Student: The target is an endonuclease, with this sequence: MDNEPKDKRNIGRNQIVSNAGLYYVCYELSKRGWNSLPTTRNARGIDIVIYNRDGTKMHTIQVKALTSDKSPAPFGSTLDNLIAEYIIVVNNVLDAPNLYIVDTETAKELIHKGEKDGRKSYWFQFKDYKKFKDNWSVLGES

The starting minibinder is: SYKDIDLSKLSKKEQQKLMKKGLKDAKEIARKYRKKHGKNDPVYKVTMKVLRTMRKILKTGDGYLFFQLFFFFVKVANN

Computed backbone of the complex, before any changes:
Amino acid sequence: MDNEPKDKRNIGRNQIVSNAGLYYVCYELSKRGWNSLPTTRNARGIDIVIYNRDGTKMHTIQVKALTSDKSPAPFGSTLDNLIAEYIIVVNNVLDAPNLYIVDTETAKELIHKGEKDGRKSYWFQFKDYKKFKDNWSVLGES
Amino acid sequence: SYKDIDLSKLSKKEQQKLMKKGLKDAKEIARKYRKKHGKNDPVYKVTMKVLRTMRKILKTGDGYLFFQLFFFFVKVANN
């Protein structure tokens, strides 16, 4: 893989963090009656499809896993790939995770646009996502 | 069927064509479902949500995500 970064410690830890967040979110969703279908190959924009038992409800979710308890969640240089219906931020993911559930339309209104040297970056800052802690009700009844 | 197709062997143009065909097939399945169960059926509403999501993915060109949702769509429509 000629394009892979040379420092595998950072890549391996990022995958551990992403996987821990993904499976922890699936665990919490399962407790609340949702079936989870994680997407393959780290598909951009949607990390989980969830649905209830009889197929009458379905949601798409993007997960952002963070190791620190107050770090911003990165969204890259554009929001064009933010196509999931909901975002779940998982901070402190390798210790005592917290979950913040927000619909994507609301998140887009709160996401901070940074710019340096003409390059845009988008961030969902802790001060903006902290109020959605345990906001499971936004998904509706399973 | 679509499950027999290896997307890694298709060009971007070929994937786009296949996704457009998949969307057309999914629309027909949803139409038949609506005819049988009505437009207010909750499962029909899920099929329509999946179709809208597939349209968004078509614009980004992600064939793997598109067909993962397509297979979910077929599963929902067959229940």
């Amino acid at each position: 893989m000629d394009n892979e970064p040379k420092d595998k410690r950072n890549i391996g830890r990022n995958q551990i963090v992403s996987n821990a967040g993904l499976y922890y979110v699936c665990y919490e969703l399962s407790k609340r009656g949702w079936n989870s279908l994680p997407t393959t190959r780290n598909a951009r924009g949607i990390d989980i499809v969830i649905y209830n038992r009889d197929g009458t409800k379905m949601h798409t979710i993007q997960v952002k896993a963070l190791t620190s308890d107050k770090s911003p969640a990165p969204f890259g240089s554009t929001l064009d790939n933010l196509i999931a219906e909901y975002i779940i931020v998982v901070n402190n993911v390798l210790d005592a995770p917290n979950l913040y559930i927000v619909d994507t339309e609301t998140a887009k209104e709160l996401i901070h646009k940074g710019e340096k040297d003409g390059r845009k970056s988008y961030w969902f800052q802790f001060k903006d996502y902290k109020k959605f802690k345990d906001n499971w009700s936004v998904l509706g009844e399973s | 069927s679509y499950k027999d197709i290896d997307l890694s062997k298709l060009s971007k143009k070929e994937q786009q064509k296949l996704m457009k065909k998949g969307l057309k097939d999914a629309k027909e399945i949803a139409r038949k479902y609506r005819k049988k169960h009505g437009k207010n059926d909750p499962v029909y509403k899920v099929t329509m949500k999946v179709l809208r999501t597939m349209r968004k993915i078509l614009k980004t060109g992600d064939g793997y995500l598109f067909f993962q949702l397509f297979f979910f769509f077929v599963k929902v429509a067959n229940n």

All structures and outcomes here are model predictions, so experiments might show something different.

If I introduce Q68N into the binder, does binding go down?

Tutor: Yes, predicted binding drops. Q68, on binder helix 3, hydrogen-bonds to the backbone of target P38 and T40 and rests against target T39. Asparagine keeps the amide but is one carbon shorter, so it may not reach, though its modelled pose is too uncertain to tell. The starting design remains the template, meaning the best design so far.

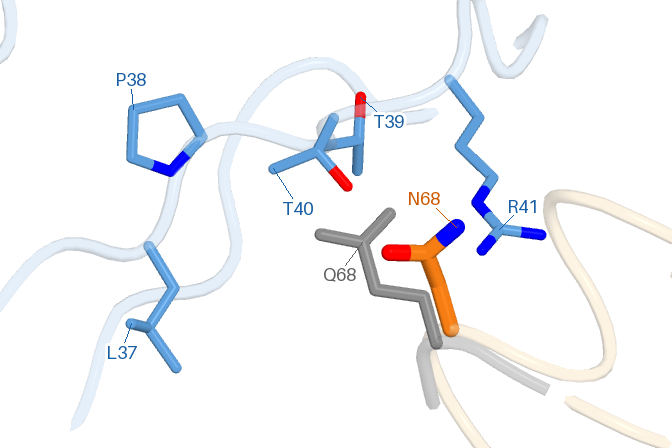
Q68N is shown near target P38, T39 and T40, with the old side chain gray, the new one orange and target residues blue. These views use one predicted model apiece and draw its polar contacts as dashes; the text counts only contacts that most of the models share.

Student: Does T60L make the binder bind the target better?

Tutor: Yes, predicted binding goes up. On binder helix 2, threonine only grazes target N81, whereas leucine packs against both N81 and I83. Binder K49 and K56 also gain packing, on target E85 and I83 respectively. A larger hydrophobic side chain probably suits the nonpolar surface of that isoleucine. T60L joins the template.

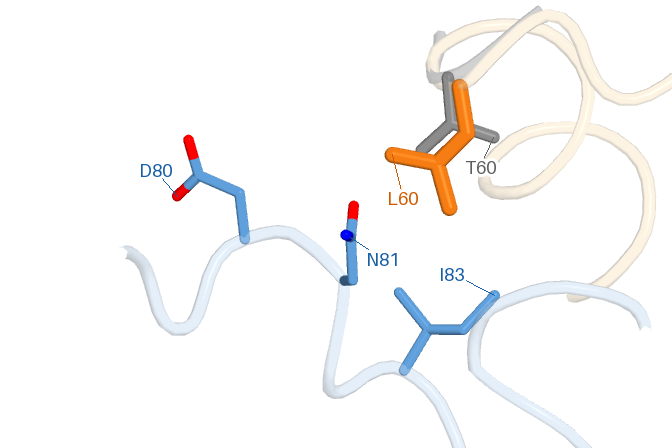
T60L is shown beside target D80, N81 and I83.

Student: I am wondering whether V46F makes this a weaker binder.

Tutor: Yes, a far weaker one in the prediction. V46, on binder helix 2, nestles against target T56, K57 and M58. With phenylalanine, no reliable arrangement emerges. My inference is that the ring is too bulky for a space that fits valine, which stays.

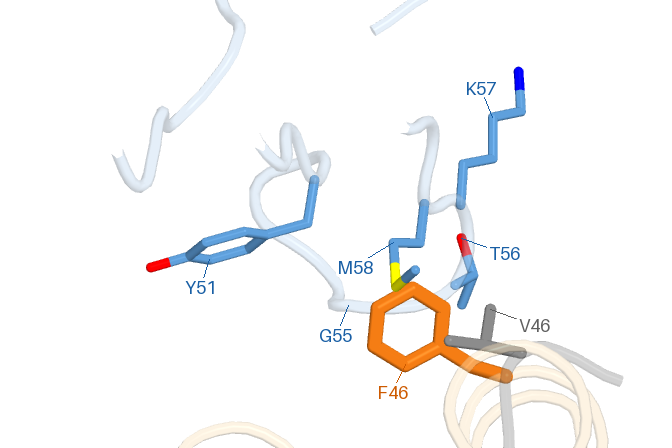
V46F is shown with target T56, K57 and M58.

Student: Could P42H cost the binder some of its grip?

Tutor: Yes, the modelled grip loosens. Either residue at this helix 2 position lies against target T56, but with histidine, binder V46, L60 and F72 lose their packing on target M58, N81 and V49 respectively. Compact, rigid proline may help seat the whole binder, and the template keeps it.

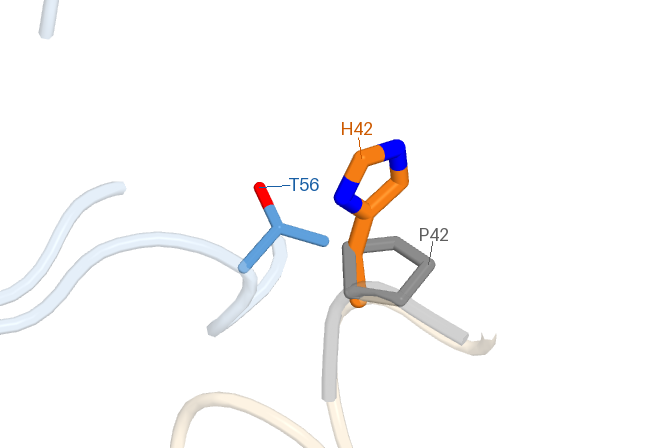
P42H is shown next to target T56.

Student: Would you expect L60F together with Y64R to destabilise the complex?

Tutor: Yes, the complex is likely destabilised. Binder F60 gives up leucine's packing on target N81 and I83 and only brushes target R44. On helix 3, binder Y64 leans on target R41, while its arginine replacement finds no lasting partner. Ring bulk or repulsion between positive charges could be responsible, but this trial cannot separate them. Neither replacement is kept.

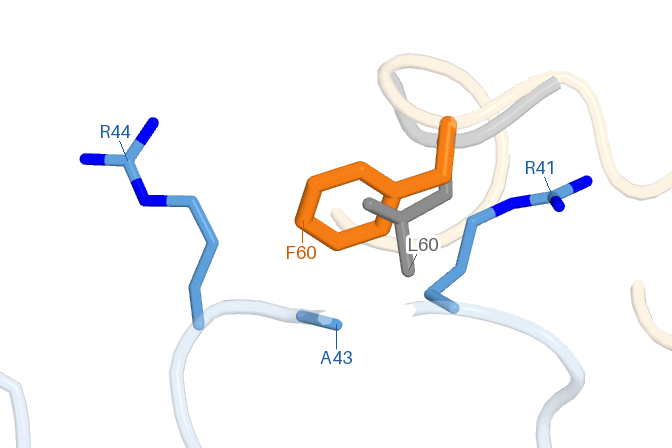
L60F is shown near target R41, A43 and R44, with the old binder laid onto the new pose.

Student: So if I introduce D62L, does binding go down?

Tutor: Yes, it is predicted to drop. D62, in a binder loop, hydrogen-bonds to the backbone of target R44. A leucine side chain cannot make that bond and hardly meets the residue. Binder K56 also loses its packing on target I83, as does binder L60 on target N81, suggesting that the loop helps position its neighbours. Aspartate stays.

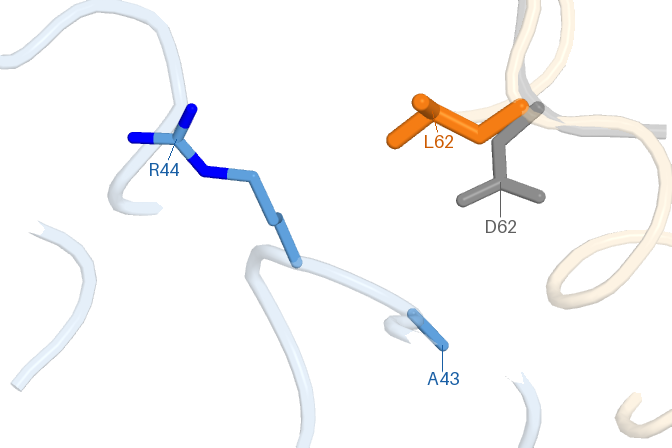
D62L is shown beside target A43 and R44.

Student: Quick question: does L69F improve binding?

Tutor: Yes, computed binding goes up. On binder helix 3, leucine packs only against target V49, while phenylalanine also reaches target I46 and T60. The larger side chain seems to cover this mostly hydrophobic patch more fully. L69F is carried forward.

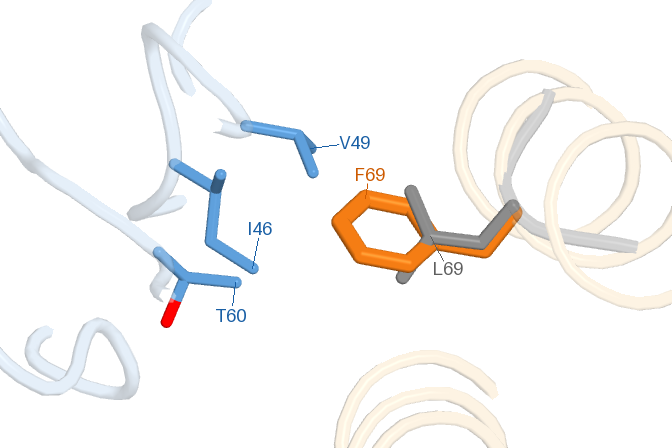
L69F is shown with target I46, V49 and T60.

Student: Might you tell me whether V43K makes this a weaker binder?

Tutor: Not weaker; it is predicted to be stronger, in fact. The contacts do not explain why. At this helix 2 position, both residues merely skim target D54, G55 and T56, and binder Y64 even loses its packing on target R41. Lysine may be attracted to the acidic target D54, though no salt bridge appears. V43K enters the template.

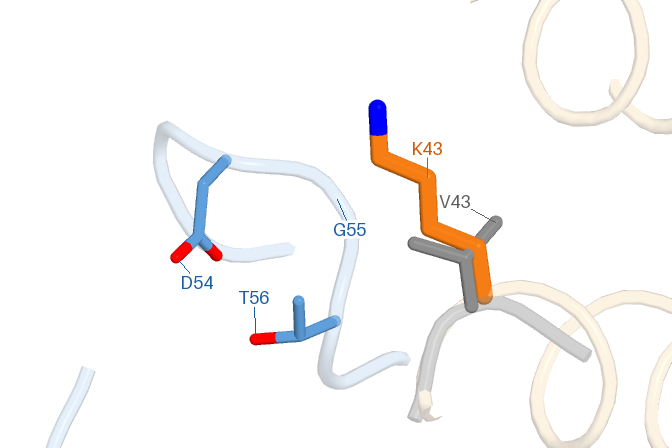
V43K is shown near target D54, G55 and T56.

Student: Could V46R loosen the binder's grip?

Tutor: Yes, the predicted grip loosens greatly. Arginine hydrogen-bonds to the backbone of target G55 and still packs against T56 and M58, but loses valine's contact with target K57. Binder K43 and Y64 even gain packing, on target T56 and R41, so the contacts alone do not explain so large a fall. A long, charged side chain probably fits poorly in this snug site. The template keeps valine.

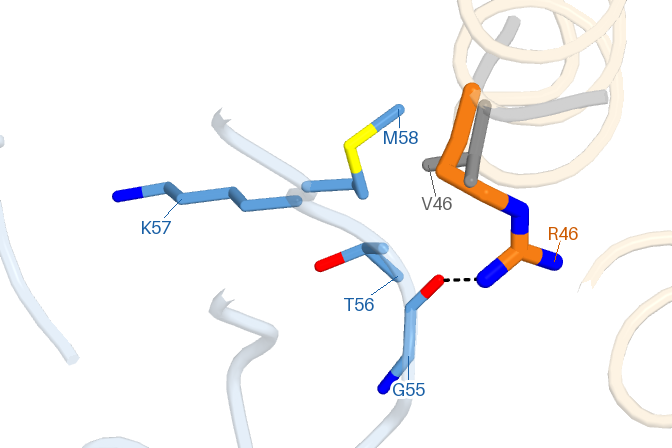
V46R is shown with target G55, T56, K57 and M58.

Student: Would you expect F69L with F73L to destabilise the complex?

Tutor: Yes, it is expected to be less stable. Back as leucine, binder position 69 loses target I46 and T60 and scarcely reaches V49. Binder position 73, also on helix 3, has no persistent target contact with either residue. The earlier L69F trial points to position 69 as a cause, although F73L may contribute. Both phenylalanines stay.

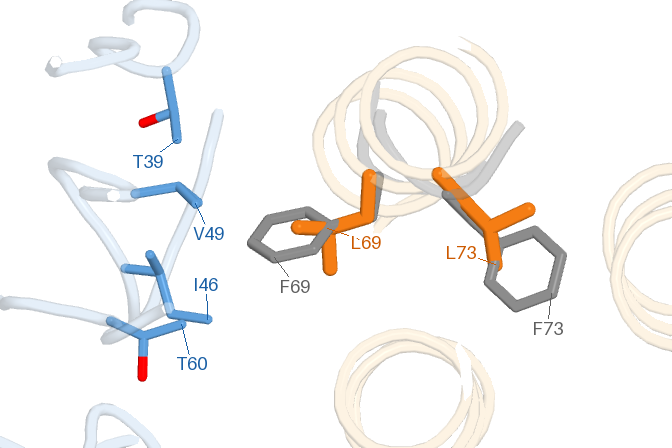
F69L and F73L are shown with target T39, I46, V49 and T60.

Student: If I introduce V50T, does binding go down?

Tutor: No, predicted binding holds about steady. V50, on binder helix 2, rests on target M58, which threonine touches only lightly. The two side chains have similar shapes, which may be why a hydroxyl is tolerated here. With no clear gain, the template is unchanged.

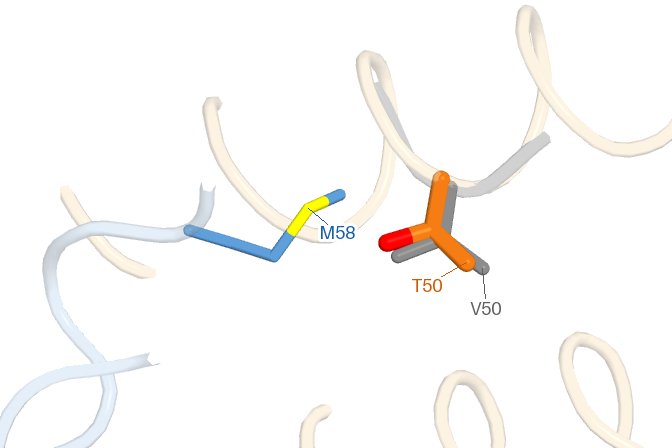
V50T is shown beside target M58.

Student: Does Q68G make the binder bind better?

Tutor: No, it is predicted to bind worse. Glycine has no side chain, so the hydrogen bonds to the backbone of target P38 and T40 disappear, along with the packing on T39. Together with Q68N, this suggests that the site needs both a polar group and the length to deliver it. Glutamine stays.

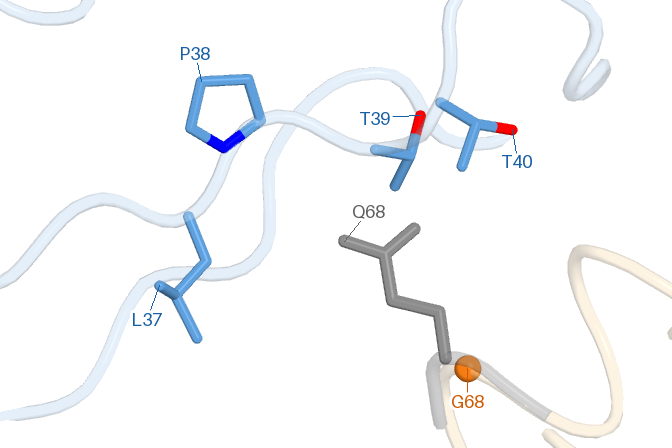
Q68G is shown with target L37, P38, T39 and T40.

Student: I wonder whether L51I together with Y64E makes a weaker binder.

Tutor: No, a stronger one, according to the prediction. Binder position 51, on helix 2, makes no sustained target contact before or after, and binder position 64 just grazes target T40 either way. The contacts therefore leave the gain unexplained. Glutamate might suit the nearby arginine-bearing target loop, or isoleucine might help the binder's own packing, but neither can be credited alone. Both join the template.

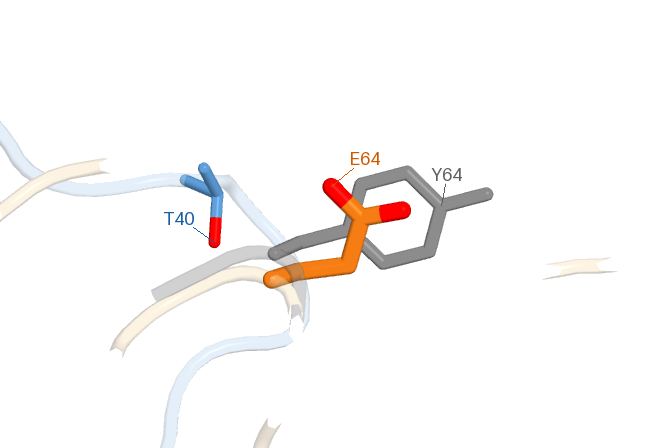
Y64E is shown near target T40.

Student: Could V46T cost the binder some grip?

Tutor: Yes, the computed grip loosens. Threonine hydrogen-bonds to the backbone of target G55 and T56, but gives up valine's packing on target T56, K57 and M58. Since the two are nearly the same size, this site appears to want nonpolar character as well as compactness. Valine is retained.

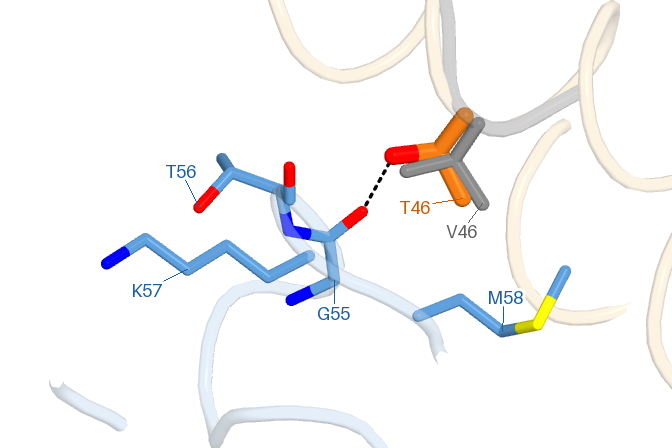
V46T is shown beside target G55, T56, K57 and M58.

Student: Would you expect L60I with F69M to destabilise the complex?

Tutor: No, predicted stability stays about the same. Binder I60 packs against target N81 and I83 just as leucine does. Binder M69 keeps target V49 but loses target I46 and T60. Other hydrophobic residues thus seem acceptable as a pair, though one replacement could be offsetting the other. Neither is carried forward.

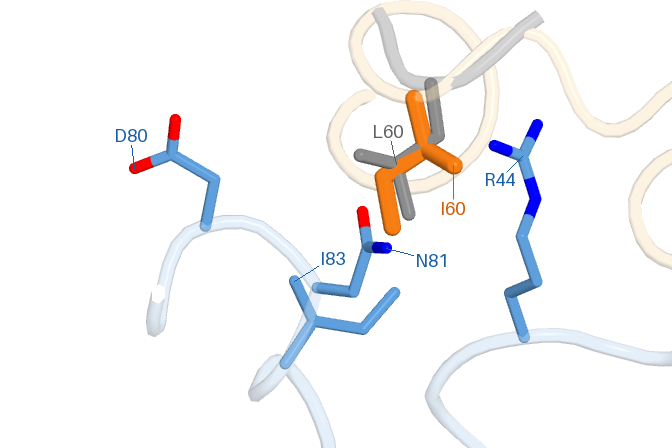
L60I is shown with target R44, D80, N81 and I83.

Student: And if I introduce K49D, does binding go down?

Tutor: Yes, modelled binding drops. K49, on binder helix 2, forms a salt bridge with target E85, hydrogen-bonds to target H59 and the M58 backbone, and packs against M58 and E85. Aspartate keeps only a glancing contact with target M58. It is probably too short, and its negative charge may repel the glutamate. Lysine stays.

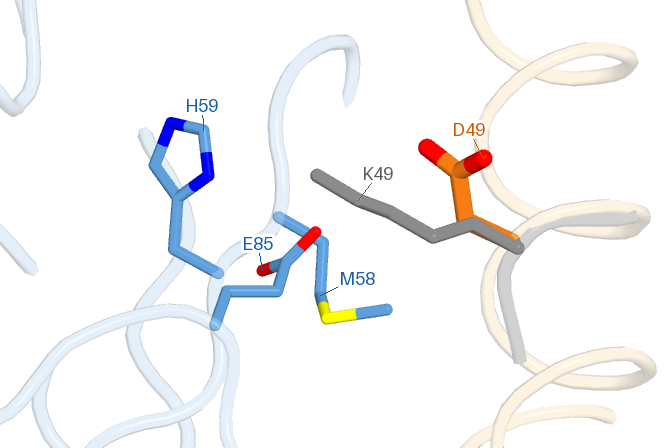
K49D is shown with target M58, H59 and E85.

Student: Which design is best overall?

Tutor: The template carrying V43K, L51I, T60L, Y64E and L69F, which is predicted to be far better than the start. Its sequence is: SYKDIDLSKLSKKEQQKLMKKGLKDAKEIARKYRKKHGKNDPKYKVTMKVIRTMRKILKLGDGELFFQFFFFFVKVANN

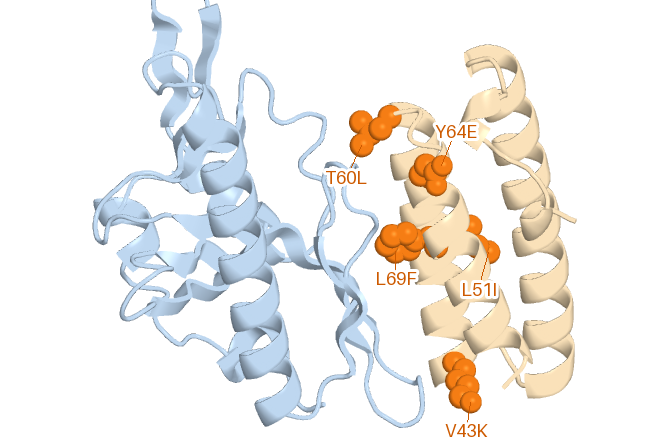
The final complex is shown with the target pale blue, the binder pale orange and side chains that differ from the start as orange spheres.

Student: What does this target want from a binder?

Tutor: The predictions favor hydrophobic packing from two helices, supported by well-placed polar contacts. On binder helix 2, they favor proline at 42 against target T56, small, nonpolar valine at 46 against target T56 to M58, and lysine at 49 reaching target E85. Further along, binder V50 meets target M58, binder K56 meets target I83, and position 60 suits leucine, or possibly isoleucine, against target N81 and I83. In the binder loop, aspartate at 62 is preferred to leucine.

On binder helix 3, they favor glutamine at 68 for the target backbone and a sizeable hydrophobic residue such as phenylalanine at 69. Binder L65 packs against target T39 and A43, and binder F72 against target V49, Y51 and M58, though no trial varies them. The predictions also favor binder K43 and the pairing of I51 with E64, for reasons the contacts leave open.

They disfavor shortening binder Q68, putting aspartate at 49 or histidine at 42, and combining F60 with R64. Above all, they disfavor bulky side chains at binder position 46, where even a small polar residue with new hydrogen bonds falls short of valine.